User: The target is a Rubrerythrin diiron-binding domain-containing protein from unclassified Nitrospirota, and the binder is a 69-residue minibinder.
Target sequence: MRSGFAAILKTLNLNLDMEKNALRIYREFAEKVMDKGLKDFFVKLAKAESGHINALANVVRMINEKTFDVSFFCPVCGWRINFGKDPHVGDATRCRMCGVSFELTEENGDFNFKRIS
Starting design: VAELFRRMAAQHEAGFIAAKRLVRELVPDRALADEILRRLEALRRVQRRGYRALREIAPELERYLRENQ

Backbone model:
Amino acid sequence: MRSGFAAILKTLNLNLDMEKNALRIYREFAEKVMDKGLKDFFVKLAKAESGHINALANVVRMINEKTFDVSFFCPVCGWRINFGKDPHVGDATRCRMCGVSFELTEENGDFNFKRIS
Amino acid sequence: VAELFRRMAAQHEAGFIAAKRLVRELVPDRALADEILRRLEALRRVQRRGYRALREIAPELERYLRENQ
């Protein structure tokens, strides 16, 4: 999954950063307020953010660790091209619909592909 | 996954409402209270945008996870 996958991971990672920032801010507020009950409340909020960070990180891990198929949409006909699980750069596949062949490549740390026929 | 994202958003909203009330009641230094309230509101806005984005990708994420099970 190329564009949709990248957008999903980008959104998850941006929200992870947001949750980490919220955690930092709540800890800061806990330090600044004098009331013990309010300190404990901000500490509780910070702990909730930690739980949300763990939940989002687990979703990211599930995407990466479950070894989803590396697939793209054929630029010639729109049919799904699938390089399978745990593919390597240089692996080739063929679109079932149009017969055009593609090679798996790597670009900016992410999988991509190029036409070879 | 959509339920997880919805639950996270509800928890933040409830926590924000309670935080504002408690800061108004329990922080006697008005300048500090105003600073915290301003920053809480800014944080609420950022988080609302973030959770909206999570809910928007939730259907595609759920479909994607089903296809790769």
How does the starting design sit on the target?

Model: The binder is two helices joined by a loop, laid against a largely helical face of the target. Bear in mind that the structures and the verdicts on binding are all computed, not measured. In helix 1, binder Leu4 and Met8 rest near target Ala55, His52 and Leu56, while Gln11 and His12 hydrogen-bond to target His52. Further along, Ala18, Leu22 and Leu26 line up against target Phe41, Leu38 and Asp35. In helix 2, binder Glu35 and Arg39 form salt bridges with target Lys32 and Glu28, and Ile36 and Leu40 cover target Phe29. Leu43 nestles among target Ala22, Ile25 and Tyr26, Tyr51 reaches target Met18 and Glu19, and the far end, from Leu54 to Asn68, runs past a greasy patch that includes target Ile8, Phe5 and Ile63.

User: The first trial makes one swap in helix 2, E41K. After E41K, how well does this binder bind?

Model: Probably about as well as before, so the starting design remains the current lead. Glu41 has no steady contact with the target, and neither does Lys41. Reversing a charge here probably matters little because nothing on the target is near enough to feel it strongly.

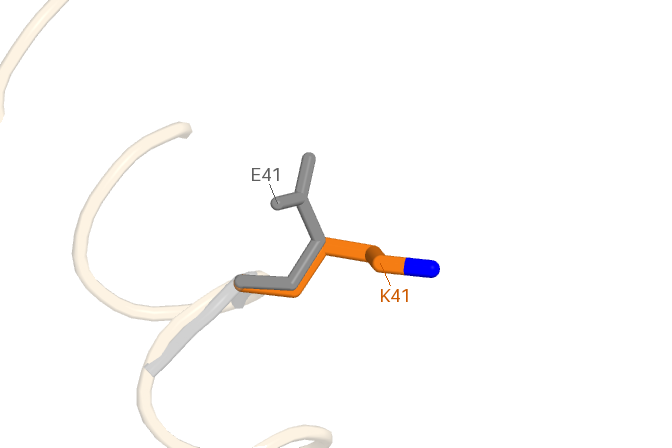
Close-up of E41K, with the old side chain in gray and the new one in orange; target residues would be blue, but none is close enough to be drawn. The close-ups each come from a single predicted structure, whose polar contacts are dashed; some don't hold up in repeat predictions, and the text doesn't count them.

User: Next is E35R, also in helix 2. If you can, please tell me: with the E35R variant, does the binder become less sticky toward the target?

Model: Yes, less sticky, by prediction, and the current lead stays. Glu35 makes a salt bridge with target Lys32; Arg35 has no steady partner. The likely reason is charge: arginine and lysine are both positive, so an attraction is lost and a repulsion may replace it.

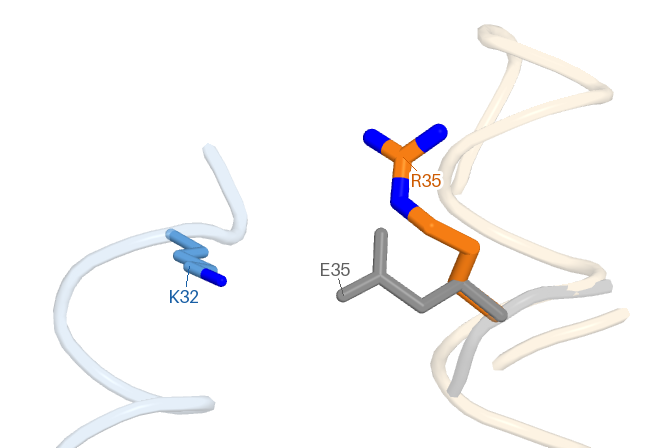
Close-up of E35R, with target Lys32 drawn.

User: This trial pairs Q11V in helix 1 with Q69R in the tail. Do Q11V and Q69R together compromise recognition of the target?

Model: Yes, recognition is compromised in the prediction, and neither swap is kept. Gln11 both hydrogen-bonds to target His52 and packs against it; Val11 keeps only the packing, since its side chain cannot hydrogen-bond. Residue 69 just grazes target Lys66 before and after. The lost hydrogen bond is a plausible cause, but the pair doesn't separate the two swaps.

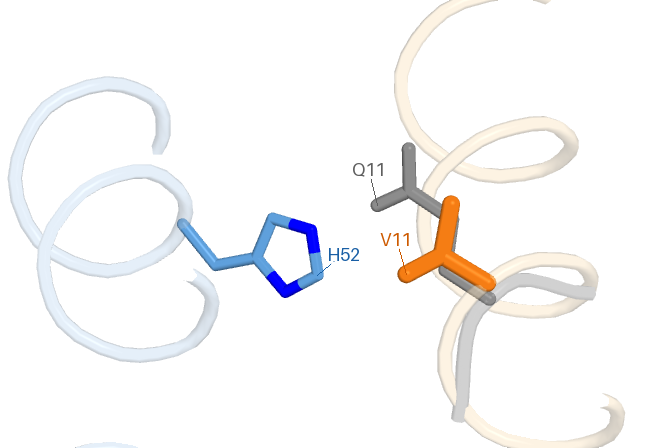
Close-up of Q11V, with target His52 drawn.

User: Now L4I, near the start of helix 1, comes with L54D in helix 2. Is this pair tolerated without loss of affinity?

Model: No, the model expects a large loss of affinity, and the current lead is unchanged. Leu4 packs against target Ala55, while Ile4 only skims Ala55 and Val59. Leu54 packs against target Asn15 and Leu56; Asp54 hydrogen-bonds to Asn15 but gives up Leu56. Binder Phe5 also picks up target Leu12. A charged group in a greasy spot is a likely problem, though the blame can't be divided between the swaps.

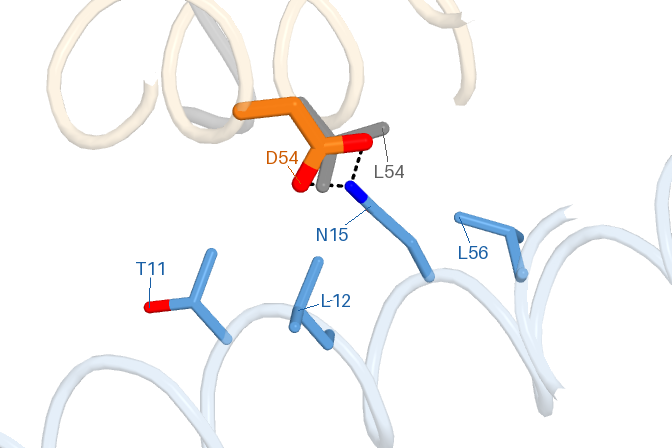
Close-up of L54D, with target Thr11, Leu12, Asn15 and Leu56 drawn.

User: The next trial combines Q47E and N68L, both in helix 2. Should this pair be considered a gain-of-binding variant?

Model: No, predicted binding is neutral, and the current lead stays. Residue 47 packs on target Met18 either way, but Glu47 brings a negative charge close to target Glu19 and Glu49. At position 68, the contact moves from target Phe68 to target Phe5, and binder Ile57 gains target Leu12. Perhaps the unfavorable charge and the added greasy contact offset each other; the pair can't show that.

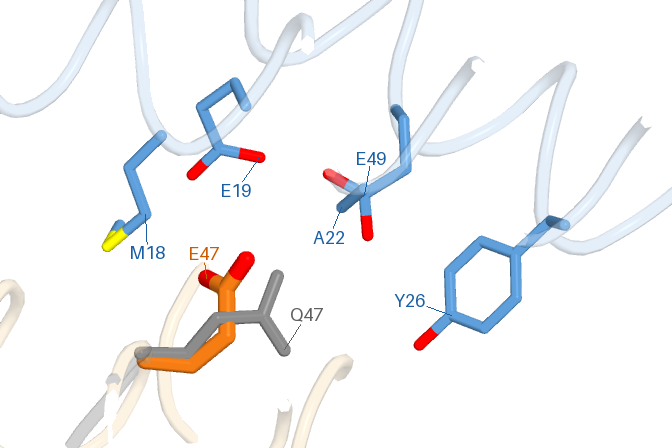
Close-up of Q47E, with target Met18, Glu19, Ala22, Tyr26 and Glu49 drawn.

User: This one joins A33R and Y64L, at opposite ends of helix 2. After A33R and Y64L, how well does this binder bind?

Model: Probably better than before. Both swaps are carried forward, and this design becomes the current lead. Neither Ala33 nor Arg33 has a steady contact with the target, and residue 64 packs on target Phe5 as tyrosine or leucine. Elsewhere, binder Val23 gains target Leu38, while His12 loses its hydrogen bond to target Glu19. These contacts don't clearly explain the gain, and it can't be credited to either swap alone.

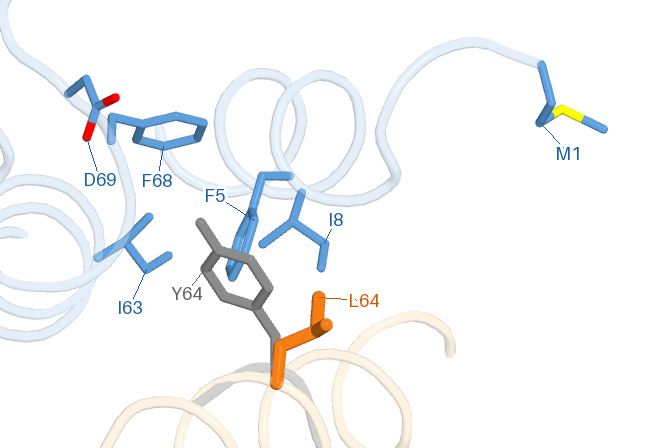
Close-up of Y64L, with target Phe5, Ile8, Ile63 and Phe68 among the residues drawn.

User: On the new lead, Q11L changes helix 1 alone. If you can, please tell me: with the Q11L variant, does the binder become less sticky toward the target?

Model: Yes, less sticky, the prediction says, so Gln11 stays. It hydrogen-bonds to target His52, whereas Leu11 merely brushes that residue. Binder Glu35 also ends up near target Glu28, a like charge. The simplest inference is that a greasy side chain can't replace glutamine's hydrogen bond, which also fits the earlier trial with valine here.

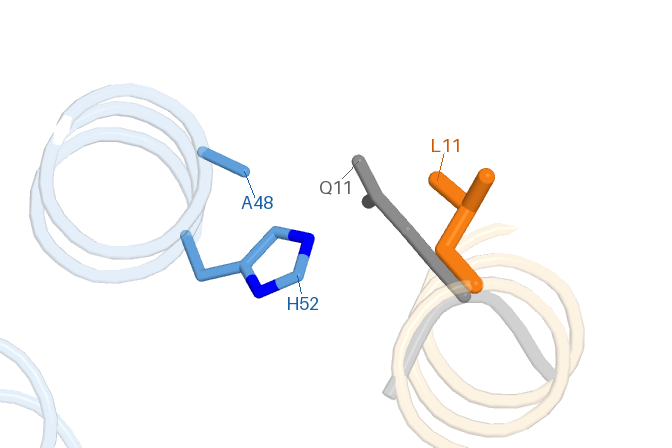
Close-up of Q11L, with target Ala48 and His52 drawn.

User: L22V trims a side chain in the middle of helix 1. Does L22V compromise recognition of the target?

Model: Yes, recognition is compromised, according to the model, and the current lead keeps Leu22. Both Leu22 and Val22 pack on target Leu38 and Phe41. Around them, though, binder Val23 loses target Leu38 and Leu26 loses target Asp35. Valine is shorter than leucine, so it probably fills this spot less well.

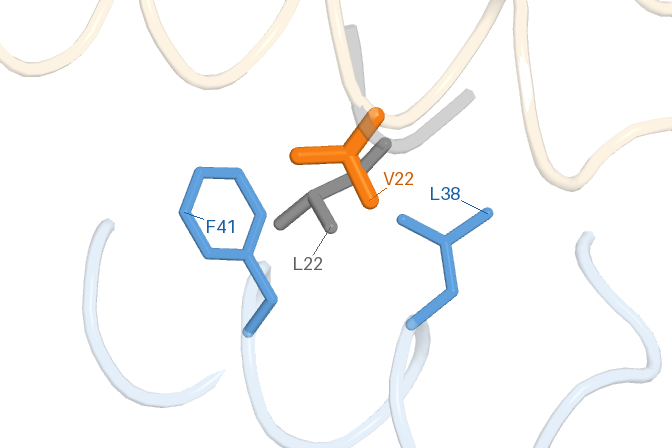
Close-up of L22V, with target Leu38 and Phe41 drawn.

User: Now L26F, near the end of helix 1, is paired with G50N in helix 2. Is this pair tolerated without loss of affinity?

Model: No, a large loss of affinity is predicted, and both swaps are dropped. The binder's pose shifts. Leu26 leaves target Asp35 and Leu38, and Phe26 lands on target Gly4. Gly50's backbone hydrogen bond to target Asn15 gives way to Asn50 packing on target Leu45. Binder Phe5, Val23 and Val46 lose their contacts with target Leu56, Leu38 and Met18. Both new side chains are bulkier, which may disturb the fit, but the pair doesn't say which one moves the binder.

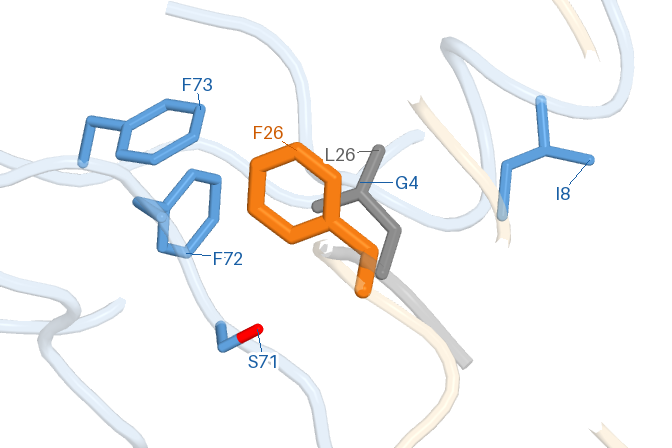
Close-up of L26F, with the old binder laid onto the new pose and target Gly4, Ile8, Phe72 and Phe73 among the residues drawn.

User: N68L now appears by itself, at the end of helix 2. Should N68L be considered a gain-of-binding variant?

Model: No, binding is neutral by prediction, and the current lead is unchanged. Asn68 lies at the margin of target Phe5 and Lys66, while Leu68 packs on both. Binder His12 also gains hydrogen bonds to target Glu19 and His52. None of this registers as an improvement, and the contacts don't explain why.

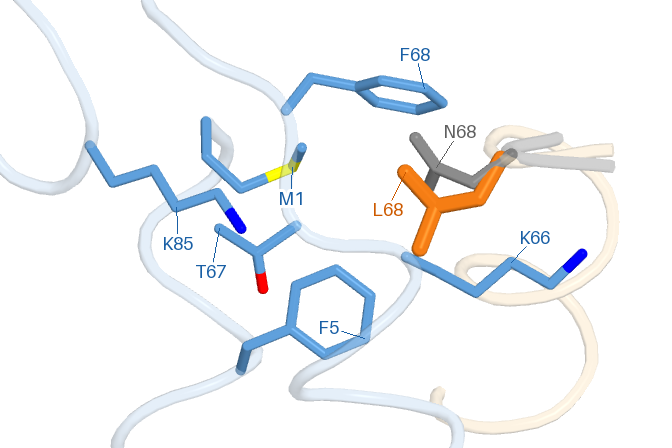
Close-up of N68L, with target Phe5, Lys66 and Phe68 among the residues drawn.

User: L64I is a subtle reshaping in helix 2. After L64I, how well does this binder bind?

Model: Probably about as well as before, so Leu64 stays in the current lead. Both side chains pack on target Phe5. Nearby, binder Leu61 trades target Ile8 for Val59, and Leu65 gains target Ile63; His12 regains its hydrogen bond to target Glu19. Leucine and isoleucine are equally greasy and alike in size, so the near tie is unsurprising.

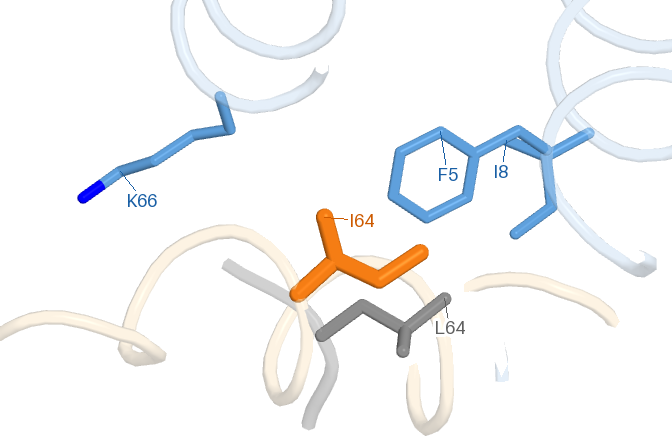
Close-up of L64I, with target Phe5, Ile8 and Lys66 drawn.

User: The next trial puts L32D at the start of helix 2 together with E60L farther down. If you can, please tell me: with this pair, does the binder become less sticky toward the target?

Model: Yes, much less sticky in the prediction, and the current lead stands. Leu32 packs on target Lys32 and Glu60 on target Ile8, but the model can't place the variant reliably, so its new contacts are unknown. On charge alone, aspartate might seem to suit Lys32, and leucine to suit Ile8. The contacts can't explain the failure or assign it to one swap.

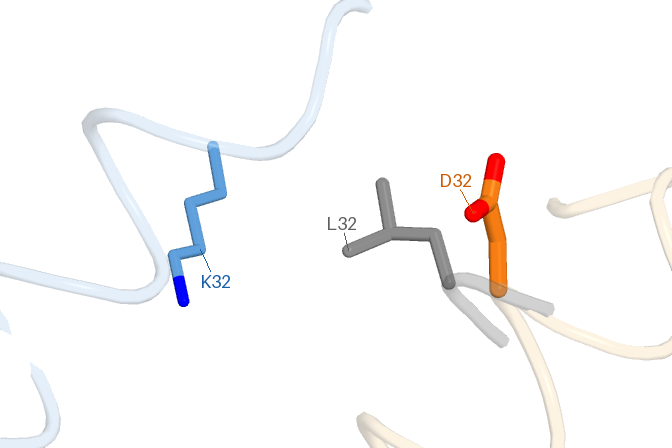
Close-up of L32D, with the variant laid onto the earlier design's pose and target Lys32 drawn.

User: F5M in helix 1 now joins L61Y in helix 2. Does this pair compromise recognition of the target?

Model: Yes, recognition is predicted to be compromised, and neither swap is kept. Phe5 packs on target Leu56; Met5 only grazes target Leu12. Leu61 covers target Ile8 and Ile63, and Tyr61 adds Phe5 and Val59. Binder Leu54 gives up target Leu56 for Thr11 and Leu12. The loss of Phe5's packing may outweigh what tyrosine adds, but the swaps aren't tested apart.

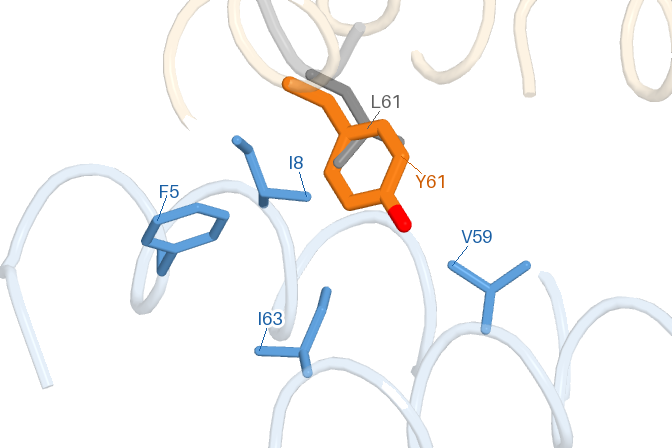
Close-up of L61Y, with target Phe5, Ile8, Val59 and Ile63 drawn.

User: Here G50E is combined with N68A, both in helix 2. Is this pair tolerated without loss of affinity?

Model: No, affinity is expected to fall sharply, and the current lead remains. Gly50 offers a backbone hydrogen bond to target Asn15, and Asn68 sits at the edge of target Phe5 and Lys66. The model finds no dependable placement for the variant. Glutamate's bulk and charge at position 50 are the likelier trouble, given how slight Asn68's contacts are, but that remains a guess.

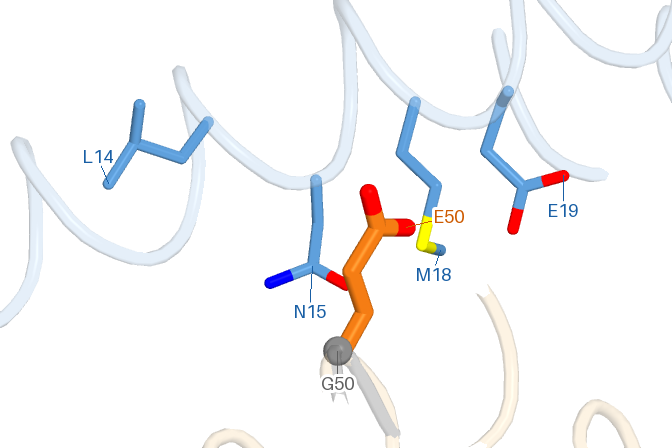
Close-up of G50E, with the variant laid onto the earlier design's pose and target Leu14, Asn15, Met18 and Glu19 drawn.

User: Next, A19E in helix 1 is paired with R39Y in helix 2. Should this pair be considered a gain-of-binding variant?

Model: No, it loses binding heavily in the prediction, and the current lead is kept. Ala19 lies lightly against target Phe41, Phe42 and Leu45. Arg39 makes a salt bridge with target Glu28 and packs on Phe29, despite having the like charges of target Arg24 and Lys32 nearby. The variant has no trustworthy pose. Tyrosine can't form that salt bridge, and glutamate puts charge beside greasy residues; either could hurt.

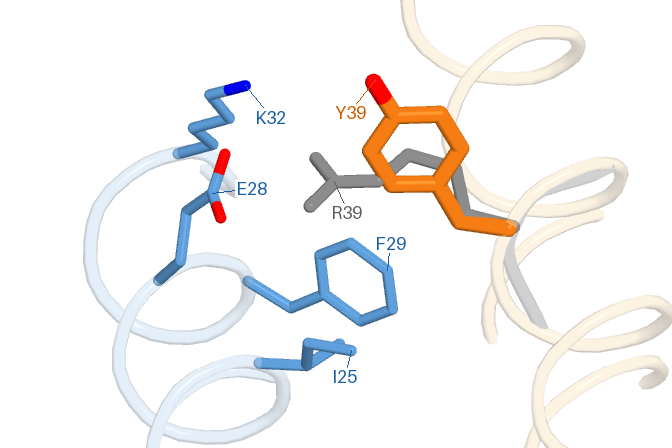
Close-up of R39Y, with the variant laid onto the earlier design's pose and target Ile25, Glu28, Phe29 and Lys32 drawn.

User: A19L tests position 19 with a single swap. After A19L, how well does this binder bind?

Model: Probably far less well than before, and Ala19 stays. Where alanine only skims target Phe41, Phe42 and Leu45, Leu19 packs on all three. More contact, then, doesn't bring better predicted binding. Leucine is probably too large for the space between the helix and this surface.

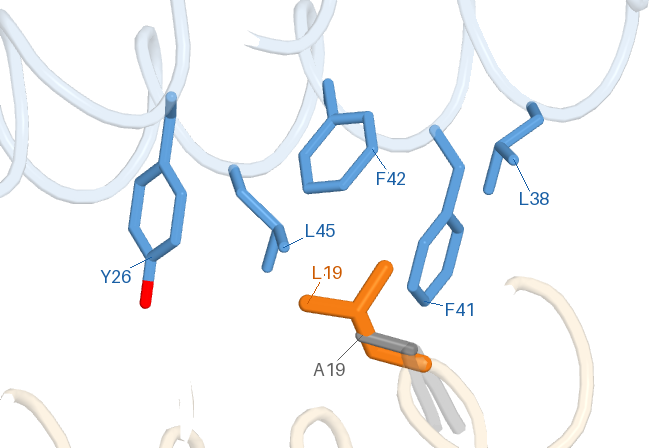
Close-up of A19L, with target Tyr26, Leu38, Phe41, Phe42 and Leu45 drawn.

User: The next pair is L40E and L54I, both in helix 2. If you can, please tell me: with this pair, does the binder become less sticky toward the target?

Model: Yes, far less sticky, as modelled, so the current lead is unchanged. Residue 40 packs on target Phe29 as leucine or glutamate. Ile54 keeps target Asn15 but loses Leu56, which binder Phe5 loses too. His12 gains hydrogen bonds to target Glu19 and His52, and Asn68 gains target Phe68, without rescuing the design. A charge set against aromatic Phe29 is a reasonable suspect, though the two swaps remain entangled.

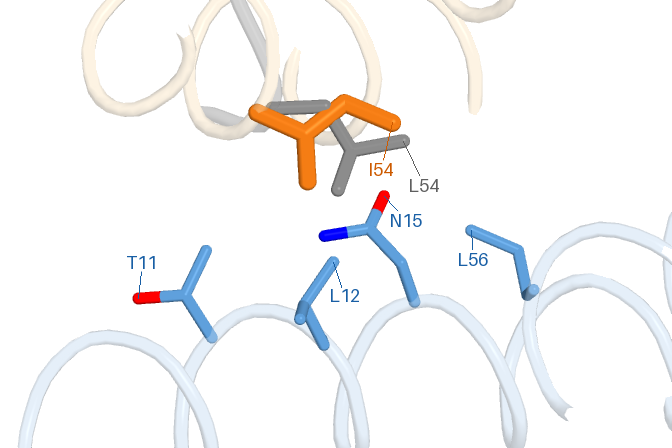
Close-up of L54I, with target Thr11, Leu12, Asn15 and Leu56 drawn.

User: Now V27Y in the loop comes with L61H in helix 2. Does this pair compromise recognition of the target?

Model: Yes, recognition is badly compromised in the prediction, and both swaps are left behind. Val27 grazes target Val33 and Leu38, while Tyr27 packs on both. His61 still touches target Ile8 and Ile63, as Leu61 does. But binder Leu26 loses target Leu38, Leu32 loses target Lys32, and Phe5 trades target Leu56 for Leu12. His12 gains hydrogen bonds to target Glu19 and His52. Tyrosine's bulk may push neighbors away, and histidine is a more polar fit for a greasy patch; the pair can't rank these effects.

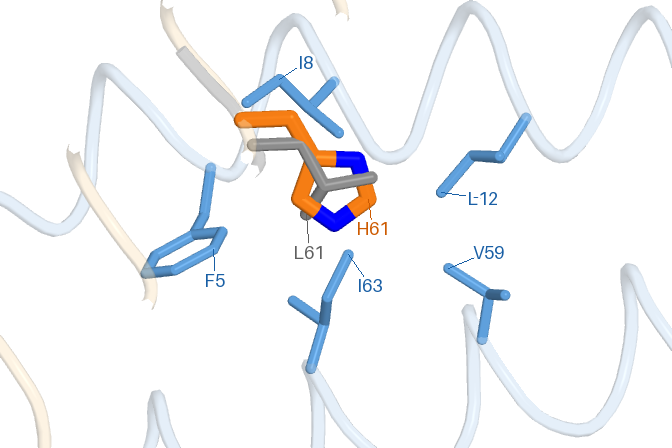
Close-up of L61H, with target Phe5, Ile8, Leu12, Val59 and Ile63 drawn.

User: L22K returns to the middle of helix 1. Is L22K tolerated without loss of affinity?

Model: Yes, and predicted affinity even improves, so Lys22 is carried forward in a new lead. Lys22 packs on target Leu38 and Phe41, just as Leu22 does. His12 gains hydrogen bonds to target Glu19 and His52, but similar gains accompany neutral and losing variants, so they don't settle the matter. Lysine's long, greasy stem can probably cover these residues while its charged end stays in water.

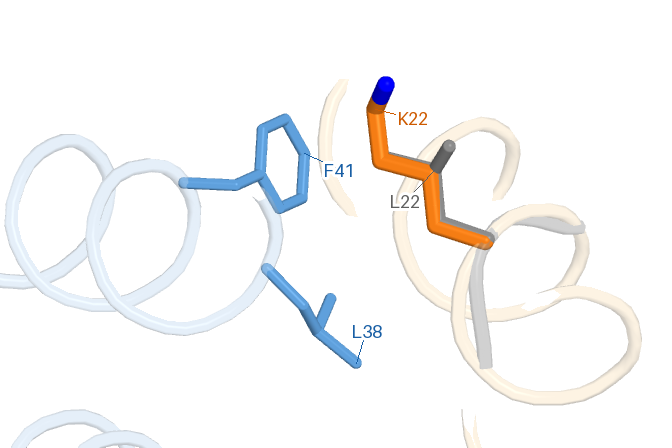
Close-up of L22K, with target Leu38 and Phe41 drawn.

User: Which design finishes as the overall best, and what does it carry?

Model: The last lead does. It combines A33R, Y64L and L22K, and is predicted to bind far better than the starting design.
Final design: VAELFRRMAAQHEAGFIAAKRKVRELVPDRALRDEILRRLEALRRVQRRGYRALREIAPELERLLRENQ

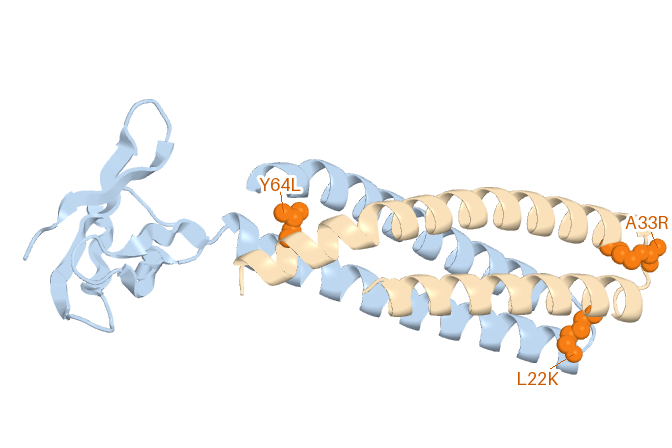
The whole final complex, with the target in pale blue, the binder in pale orange, and the side chains that differ from the start shown as orange spheres.

User: So what does this target want from a binder?

Model: The predictions favor two helices that cover the target's greasy face and place polar groups precisely. In helix 1, position 11 wants glutamine for target His52: leucine alone does worse, as does valine in a pair. Position 19 wants to stay small, since leucine alone is very costly. Position 22 wants length against target Leu38 and Phe41, with lysine favored over leucine, and leucine over valine.

In helix 2, position 35 wants a negative charge for target Lys32. Arg39, with its salt bridge to target Glu28, and Gly50, with its backbone bond to target Asn15, look worth keeping, but they were changed only in pairs. The same doubt covers greasy residues at 5, 40, 54 and 61, where every pair tried does worse. Leu43 and Tyr51 make broad or mixed contacts in the model but were never varied.

Some positions are forgiving. Position 64 accepts leucine or isoleucine against target Phe5, position 68 accepts asparagine or leucine, and position 41, away from the target, accepts either charge.

What to avoid is a charge that repels its neighbor, bulk where the helix sits close, and a greasy side chain in place of a needed hydrogen bond. Nor is added contact a goal in itself: A19L touches more of the target, yet is predicted to bind far less well.